# Design review: a minibinder against a Smittium culicis Letm1 RBD protein

The starting design was a 64-residue minibinder that laid its second and third helices against a largely helical face of the Letm1 RBD domain-containing protein from Smittium culicis. All structures and binding outcomes were computed; none was measured.

Target: MVSKRDFLRAQVNGHILDLVKGTISQHDFLTSAKASATFAKFPDTFALSQIKDIKTAKLMCSFFGLSKIGTFSMLIQRLVAHYEFIRNDDLLLNKVDFNSLTSVQIIEACDVRGIPTSNFSLPHLKNSLKGWVQFSCSFKSMEPGQLLWTRIFLLAKVPSA

Starting binder: MTREEVLKALAEIEEYYKKNPRNPEIRYLYNALKEVRDNGGSFTDESLEYIYSLYLRFKRWIRQ

Co-folded model of the target and the binder:
Amino acid sequence: MVSKRDFLRAQVNGHILDLVKGTISQHDFLTSAKASATFAKFPDTFALSQIKDIKTAKLMCSFFGLSKIGTFSMLIQRLVAHYEFIRNDDLLLNKVDFNSLTSVQIIEACDVRGIPTSNFSLPHLKNSLKGWVQFSCSFKSMEPGQLLWTRIFLLAKVPSA
Amino acid sequence: MTREEVLKALAEIEEYYKKNPRNPEIRYLYNALKEVRDNGGSFTDESLEYIYSLYLRFKRWIRQ
Repeated sequence: MVSKRDFLRAQVNGHILDLVKGTISQHDFLTSAKASATFAKFPDTFALSQIKDIKTAKLMCSFFGLSKIGTFSMLIQRLVAHYEFIRNDDLLLNKVDFNSLTSVQIIEACDVRGIPTSNFSLPHLKNSLKGWVQFSCSFKSMEPGQLLWTRIFLLAKVPSA
Repeated sequence: MTREEVLKALAEIEEYYKKNPRNPEIRYLYNALKEVRDNGGSFTDESLEYIYSLYLRFKRWIRQ
């Protein structure tokens, strides 16, 4: 059964994709080379500092399961903190054999990243998580907006480094 | 990370989890520690080191 959170994530993804109207698609993030080119071409799109409205900040927070309560500044700081959490966890997971992780750990790791978990097999979730970790760790550095927006645009798609 | 260290860490994190049960970052660590408590015999040293690294990172974060 599709969880309510996975349904919300699909709606947020669809809304954001409509706003960019074919300028940027999930395809533009399927490899690290494509993502690098996209980041360079649209630097303002991937800068959290360029978010100017509280509604967008709330949508991003809801995508990651974060509280939407607070001022605009609090929401942005919450997103930056979540970026730090994910980035550091990605760097750790890049060193780990995923067969040593339990199903609960794999599911939770997907969920905190916004990777849909409902109606997906454990092998599929392992593949999705591993693809993401390898992709994100192929970058020596990422800006918070680059990581967070990429997760939103990708949704269920599995990138490669 | 020993079983005793896991139980101590879990007790500490549980206080934060009770106050913030919907916070995904706290839930992530809490559930990882709980898995070790409940299924510890199936965990590798590599997996335990990973979980310990998560715990240490979280502790530094909350002290700031």

Binder residues Y28 (helix 2) and Y50 (helix 3) rested on hydrophobic patches, and both hydrogen-bonded to target D89. Each trial modified the baseline, the best design up to that point. Residues below belong to the binder unless marked as the target's.

Trial 1. T44->S/E46->A replaced a loop threonine grazing target S100 and a helix 3 glutamate touching target V96 and the D97 backbone. With these replacements, the binder was predicted to hold more firmly, and it became the baseline. S44 still grazed target S100 and A46 made no steady contact, so the contacts did not explain the gain.

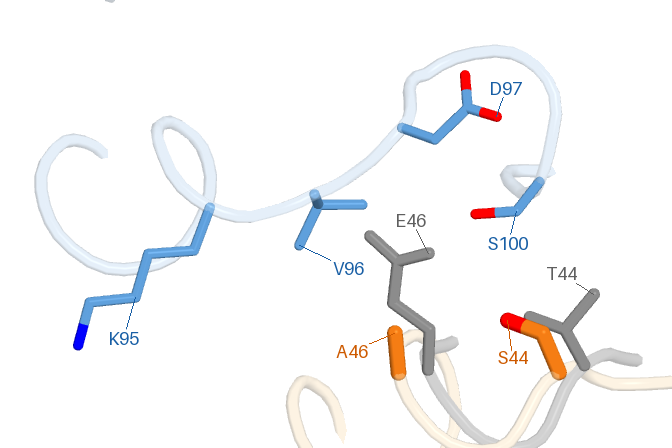
E46->A/T44->S (old side chains gray, new orange) with target K95, V96, D97 and S100 (blue). Only one of the repeated predictions is pictured each time, with dashes for its possible hydrogen bonds; the text counts only contacts that most of the models share.

Trial 2. E25->N/S42->D/W61->Y changed a helix 2 glutamate lying against target F85 and two residues without steady contacts. The set appeared strongly detrimental to predicted binding. The binder could not be placed reliably, which left the cause open.

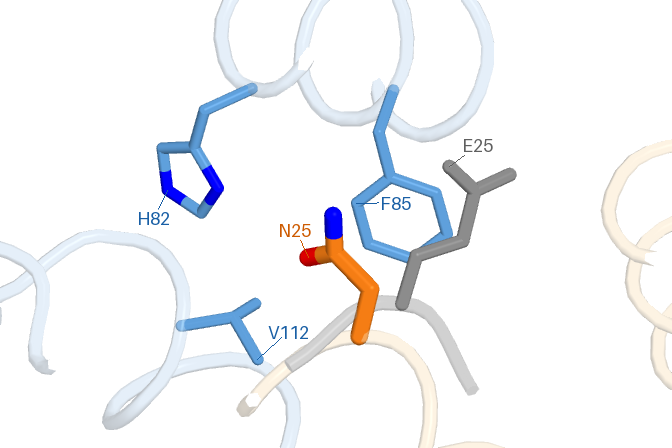
E25->N with target H82, F85 and V112.

Trial 3. E25->D/Y50->P shortened that glutamate and removed the tyrosine covering target L92, L93, V96 and L101. The takeaway was that computed binding deteriorated sharply. No dependable pose emerged; proline probably left the hydrophobic patch bare and distorted helix 3.

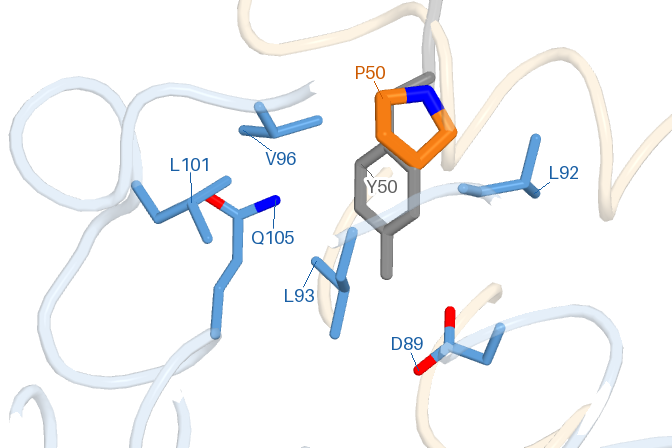
Y50->P, overlaid on the earlier pose, with target D89, L92, L93, V96 and L101.

Trial 4. E25->N/N31->R/R57->N altered residues beside target F85, E108 and N88, respectively. The change seemed to hurt modelled binding badly. Yet N25 gained a hydrogen bond to target H82, R31 a salt bridge to target E108, and N57 hydrogen bonds to target F85 and N88. S47 lost a bond to target S100, but the contacts explained the result poorly.

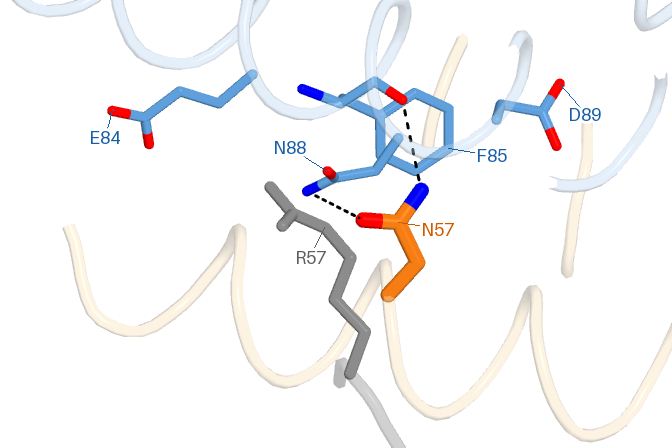
R57->N with target E84, F85, N88 and D89.

Trial 5. K8->A/E25->N/A32->L changed a helix 1 lysine without steady contacts, the glutamate on target F85, and an alanine grazing target Q105. The prediction made this a likely major setback. Placement was uncertain; leucine may have been too bulky at position 32, though nothing isolated it.

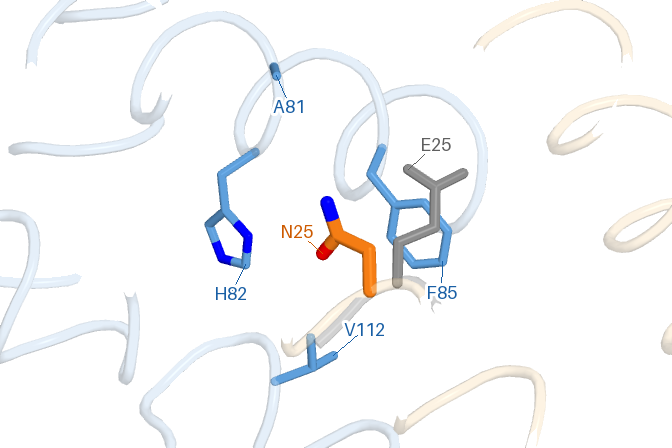
E25->N with target A81, H82, F85 and V112.

Trial 6. E25->V/Y28->F/L54->F replaced the same glutamate, the tyrosine spanning target F85, D89, E108, A109 and V112, and a leucine skimming target D89 and L92. Relative to the baseline, predicted binding deteriorated greatly. The pose shifted: V25 and F54 met target F85, while F28 left target F85 and D89. The larger F54 may have displaced a ring no longer tethered by its hydroxyl.

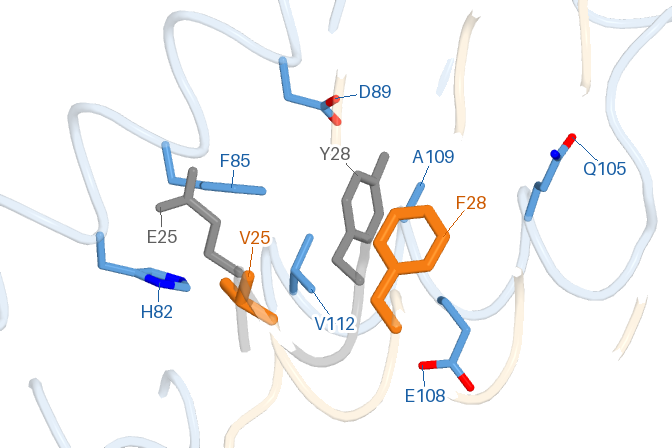
Y28->F/E25->V with target H82, F85, D89, E108 and V112.

Trial 7. E35->Y/F43->N replaced two residues resting on target T102, the glutamate also hydrogen-bonding to it. With this pair, the binder was predicted to hold far less firmly. Y35 touched target T102 without bonding, N43 disengaged, and S47 lost its bonds to target S100, suggesting a loosened grip on that target loop.

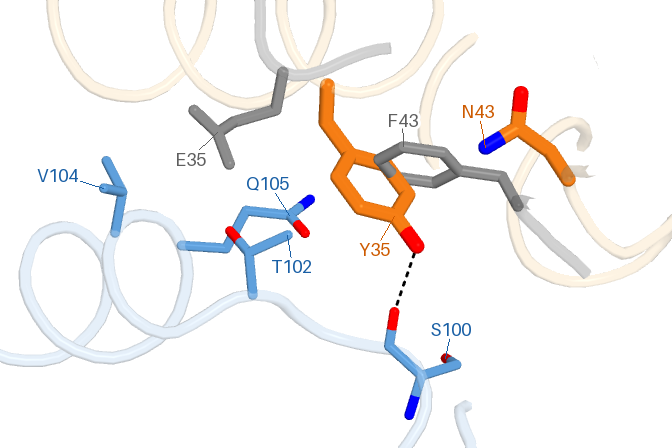
E35->Y/F43->N with target S100, T102, V104 and Q105.

Trial 8. Y28->F/F43->L removed a hydroxyl bonded to target D89 and the ring against target T102. The pair appeared detrimental to computed binding. F28 kept all the tyrosine's packing but not its hydrogen bond, L43 only brushed target T102, and S47 lost its bonds to target S100. Packing alone probably could not make up for the polar contacts.

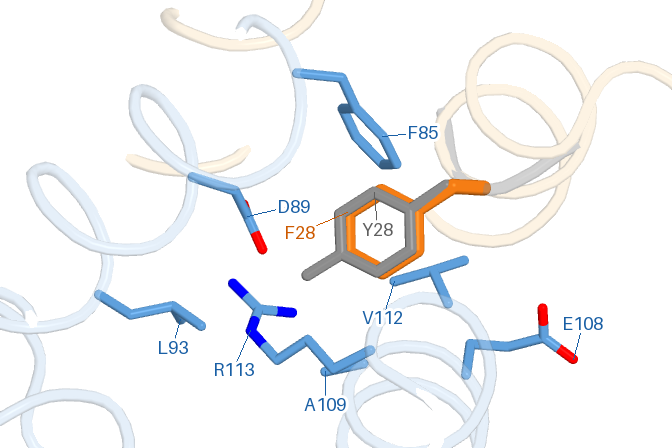
Y28->F with target F85, D89, E108, A109 and V112.

Trial 9. R22->L/L54->F changed a loop arginine lightly touching target G65 and L66, and the leucine near target D89 and L92. The change seemed to hurt predicted binding severely. L22 grazed target G65, while F54 pressed against target F85 and D89, possibly crowding the aspartate that both tyrosines bonded to.

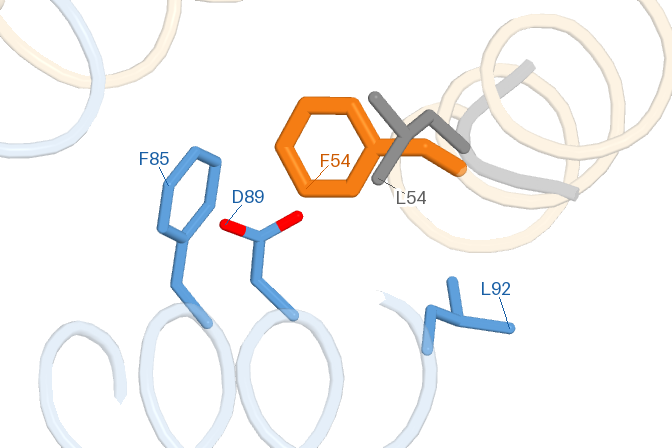
L54->F with target F85, D89 and L92.

Trial 10. E25->I/Y50->N/R57->I replaced the residues on target F85, the leucine-rich patch and N88. By computation, this was likely a large setback. No trustworthy pose resulted; asparagine was presumably too short and polar for that patch.

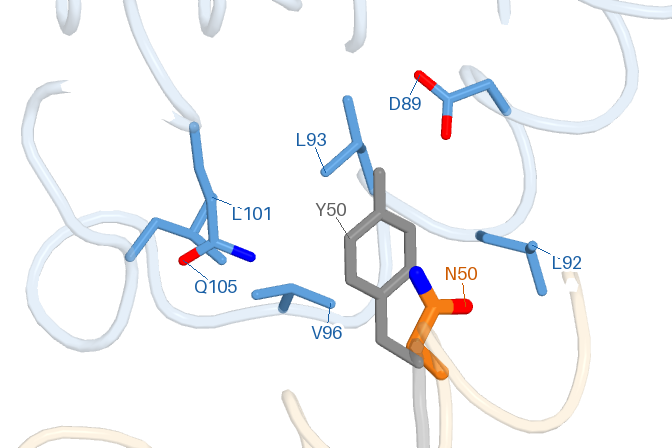
Y50->N, overlaid on the earlier pose, with target D89, L92, L93, V96 and L101.

Trial 11. Y28->F/R57->Y changed a tyrosine bonded to target D89 and the arginine against target N88. Relative to the baseline, modelled binding deteriorated steeply. Y57 lay against target F85 and N88 and bonded to the target E84 backbone. F28 lost the bond to target D89 and contact with target V112, losses that may have outweighed those gains.

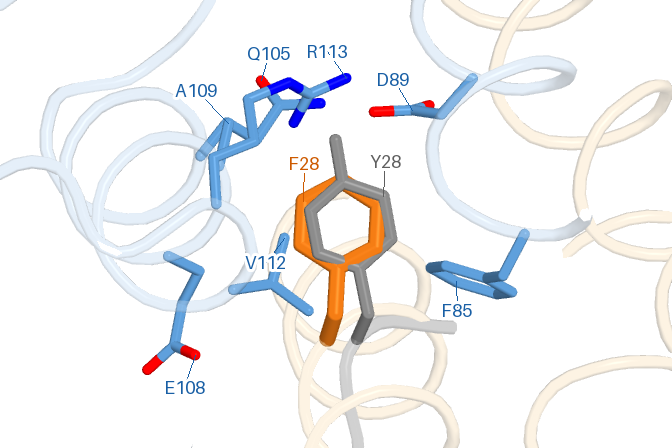
Y28->F with target F85, D89, E108, A109 and V112.

Trial 12. Y28->M/Y50->F replaced both tyrosines bonded to target D89. With these replacements, the binder was expected to hold far less firmly. Its position was unresolved, plausibly because neither new side chain could donate a hydrogen bond to the aspartate.

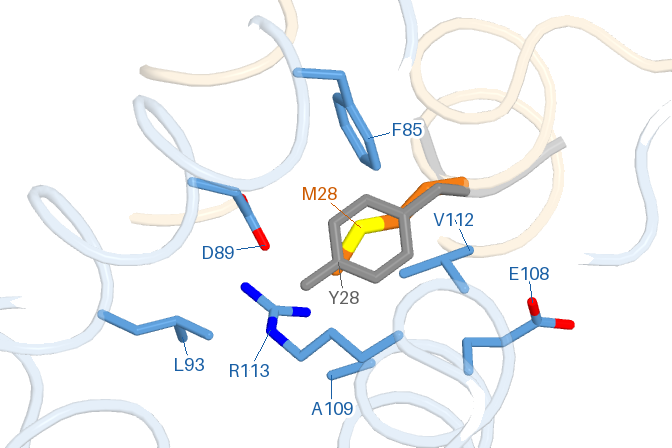
Y28->M with target F85, D89, E108, A109 and V112.

Trial 13. F43->Q/S47->G/R57->N replaced the ring on target T102, the serine bonded to target S100 and the arginine on target N88. The set appeared beneficial to predicted binding and joined T44->S/E46->A in the baseline. Q43 hydrogen-bonded to target Q105 and the S100 backbone, while G47 and N57 made only glancing contact. E25 regained a bond to target H82. The glutamine amide probably suited this polar edge, although no replacement was tested alone.

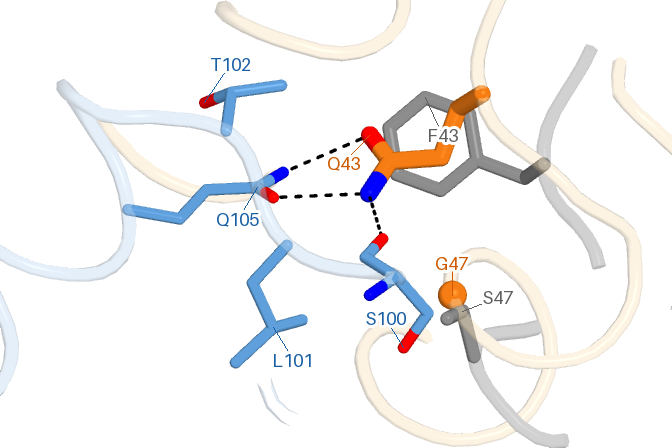
F43->Q/S47->G with target S100, L101, T102 and Q105.

Trial 14. P24->I/S44->L/Y50->V changed the proline against target G65 and L66, the serine near target S100, and the tyrosine on the leucine-rich patch. The takeaway was that predicted binding deteriorated markedly. No reliable pose was found; valine probably lacked the reach to cover the patch, and it had no hydroxyl for target D89.

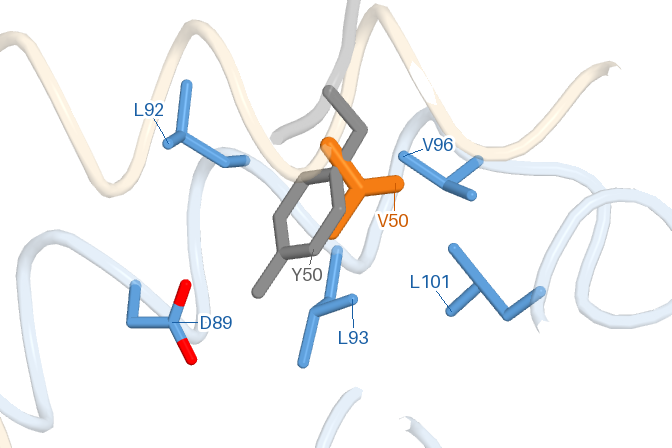
Y50->V, overlaid on the earlier pose, with target D89, L92, L93, V96 and L101.

Trial 15. R22->K/R27->K/E35->L replaced an arginine grazing target G65, another salt-bridged to target D111, and the glutamate bonded to target T102. The change seemed to hurt computed binding greatly. K22 still grazed target G65, K27 lost the salt bridge, and L35 lay against target V104 and Q105 without bonding. A32 and Q43 each lost a hydrogen bond too, suggesting a weakened polar network.

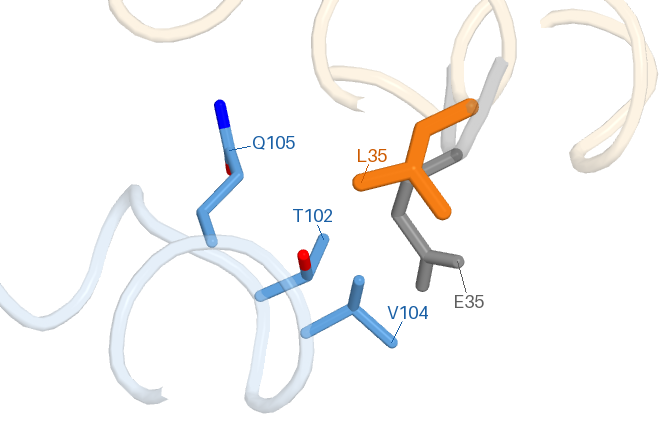
E35->L with target T102, V104 and Q105.

Trial 16. Y28->M/V36->H replaced the helix 2 tyrosine bonded to target D89 and a valine skimming target Q105. In the prediction, this was likely a major setback. M28 kept some packing but lost target D89 and A109, and H36 made no steady contact. Flexible methionine probably substituted poorly for a ring and hydroxyl.

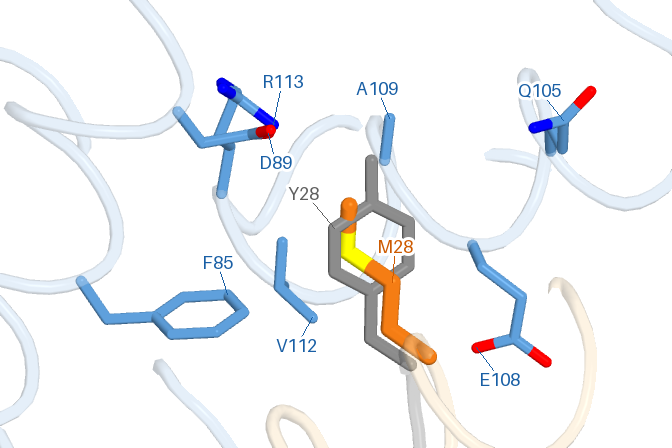
Y28->M with target F85, D89, Q105, E108, A109 and V112.

The best design came from trial 13. It carried F43->Q/T44->S/E46->A/S47->G/R57->N and was predicted to bind far better than the start, with a confidently modelled interface.

Final binder: MTREEVLKALAEIEEYYKKNPRNPEIRYLYNALKEVRDNGGSQSDAGLEYIYSLYLNFKRWIRQ

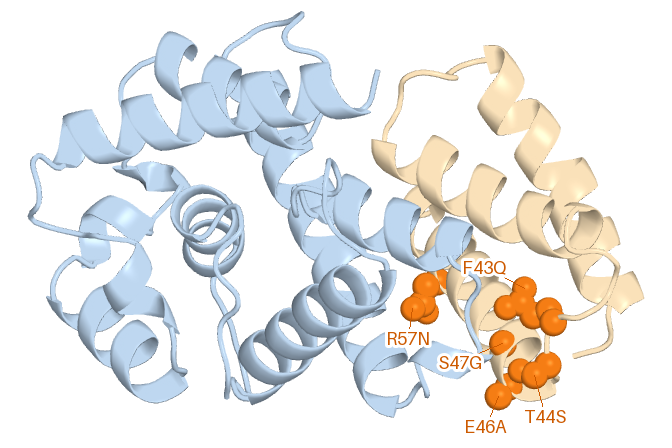
The final complex, with the target pale blue, the binder pale orange and side chains that differ from the start as orange spheres.

The predictions favored tyrosines at binder positions 28 and 50, their rings covering hydrophobic patches and their hydroxyls meeting target D89. Around them, they favored polar partners: E25 for target H82, R27 for target D111, E35 for target T102, and Q43 for target S100 and Q105. In the final model, small A32 also bonded through its backbone to target Q105, P24 lay against target G65 and L66, and L54 and W61 covered target F85.

Because replacements always came in groups, these single-position preferences remained inferences. The predictions disfavored every set that replaced Y28, Y50, E25 or E35, or enlarged L54 to phenylalanine, even when new contacts formed elsewhere.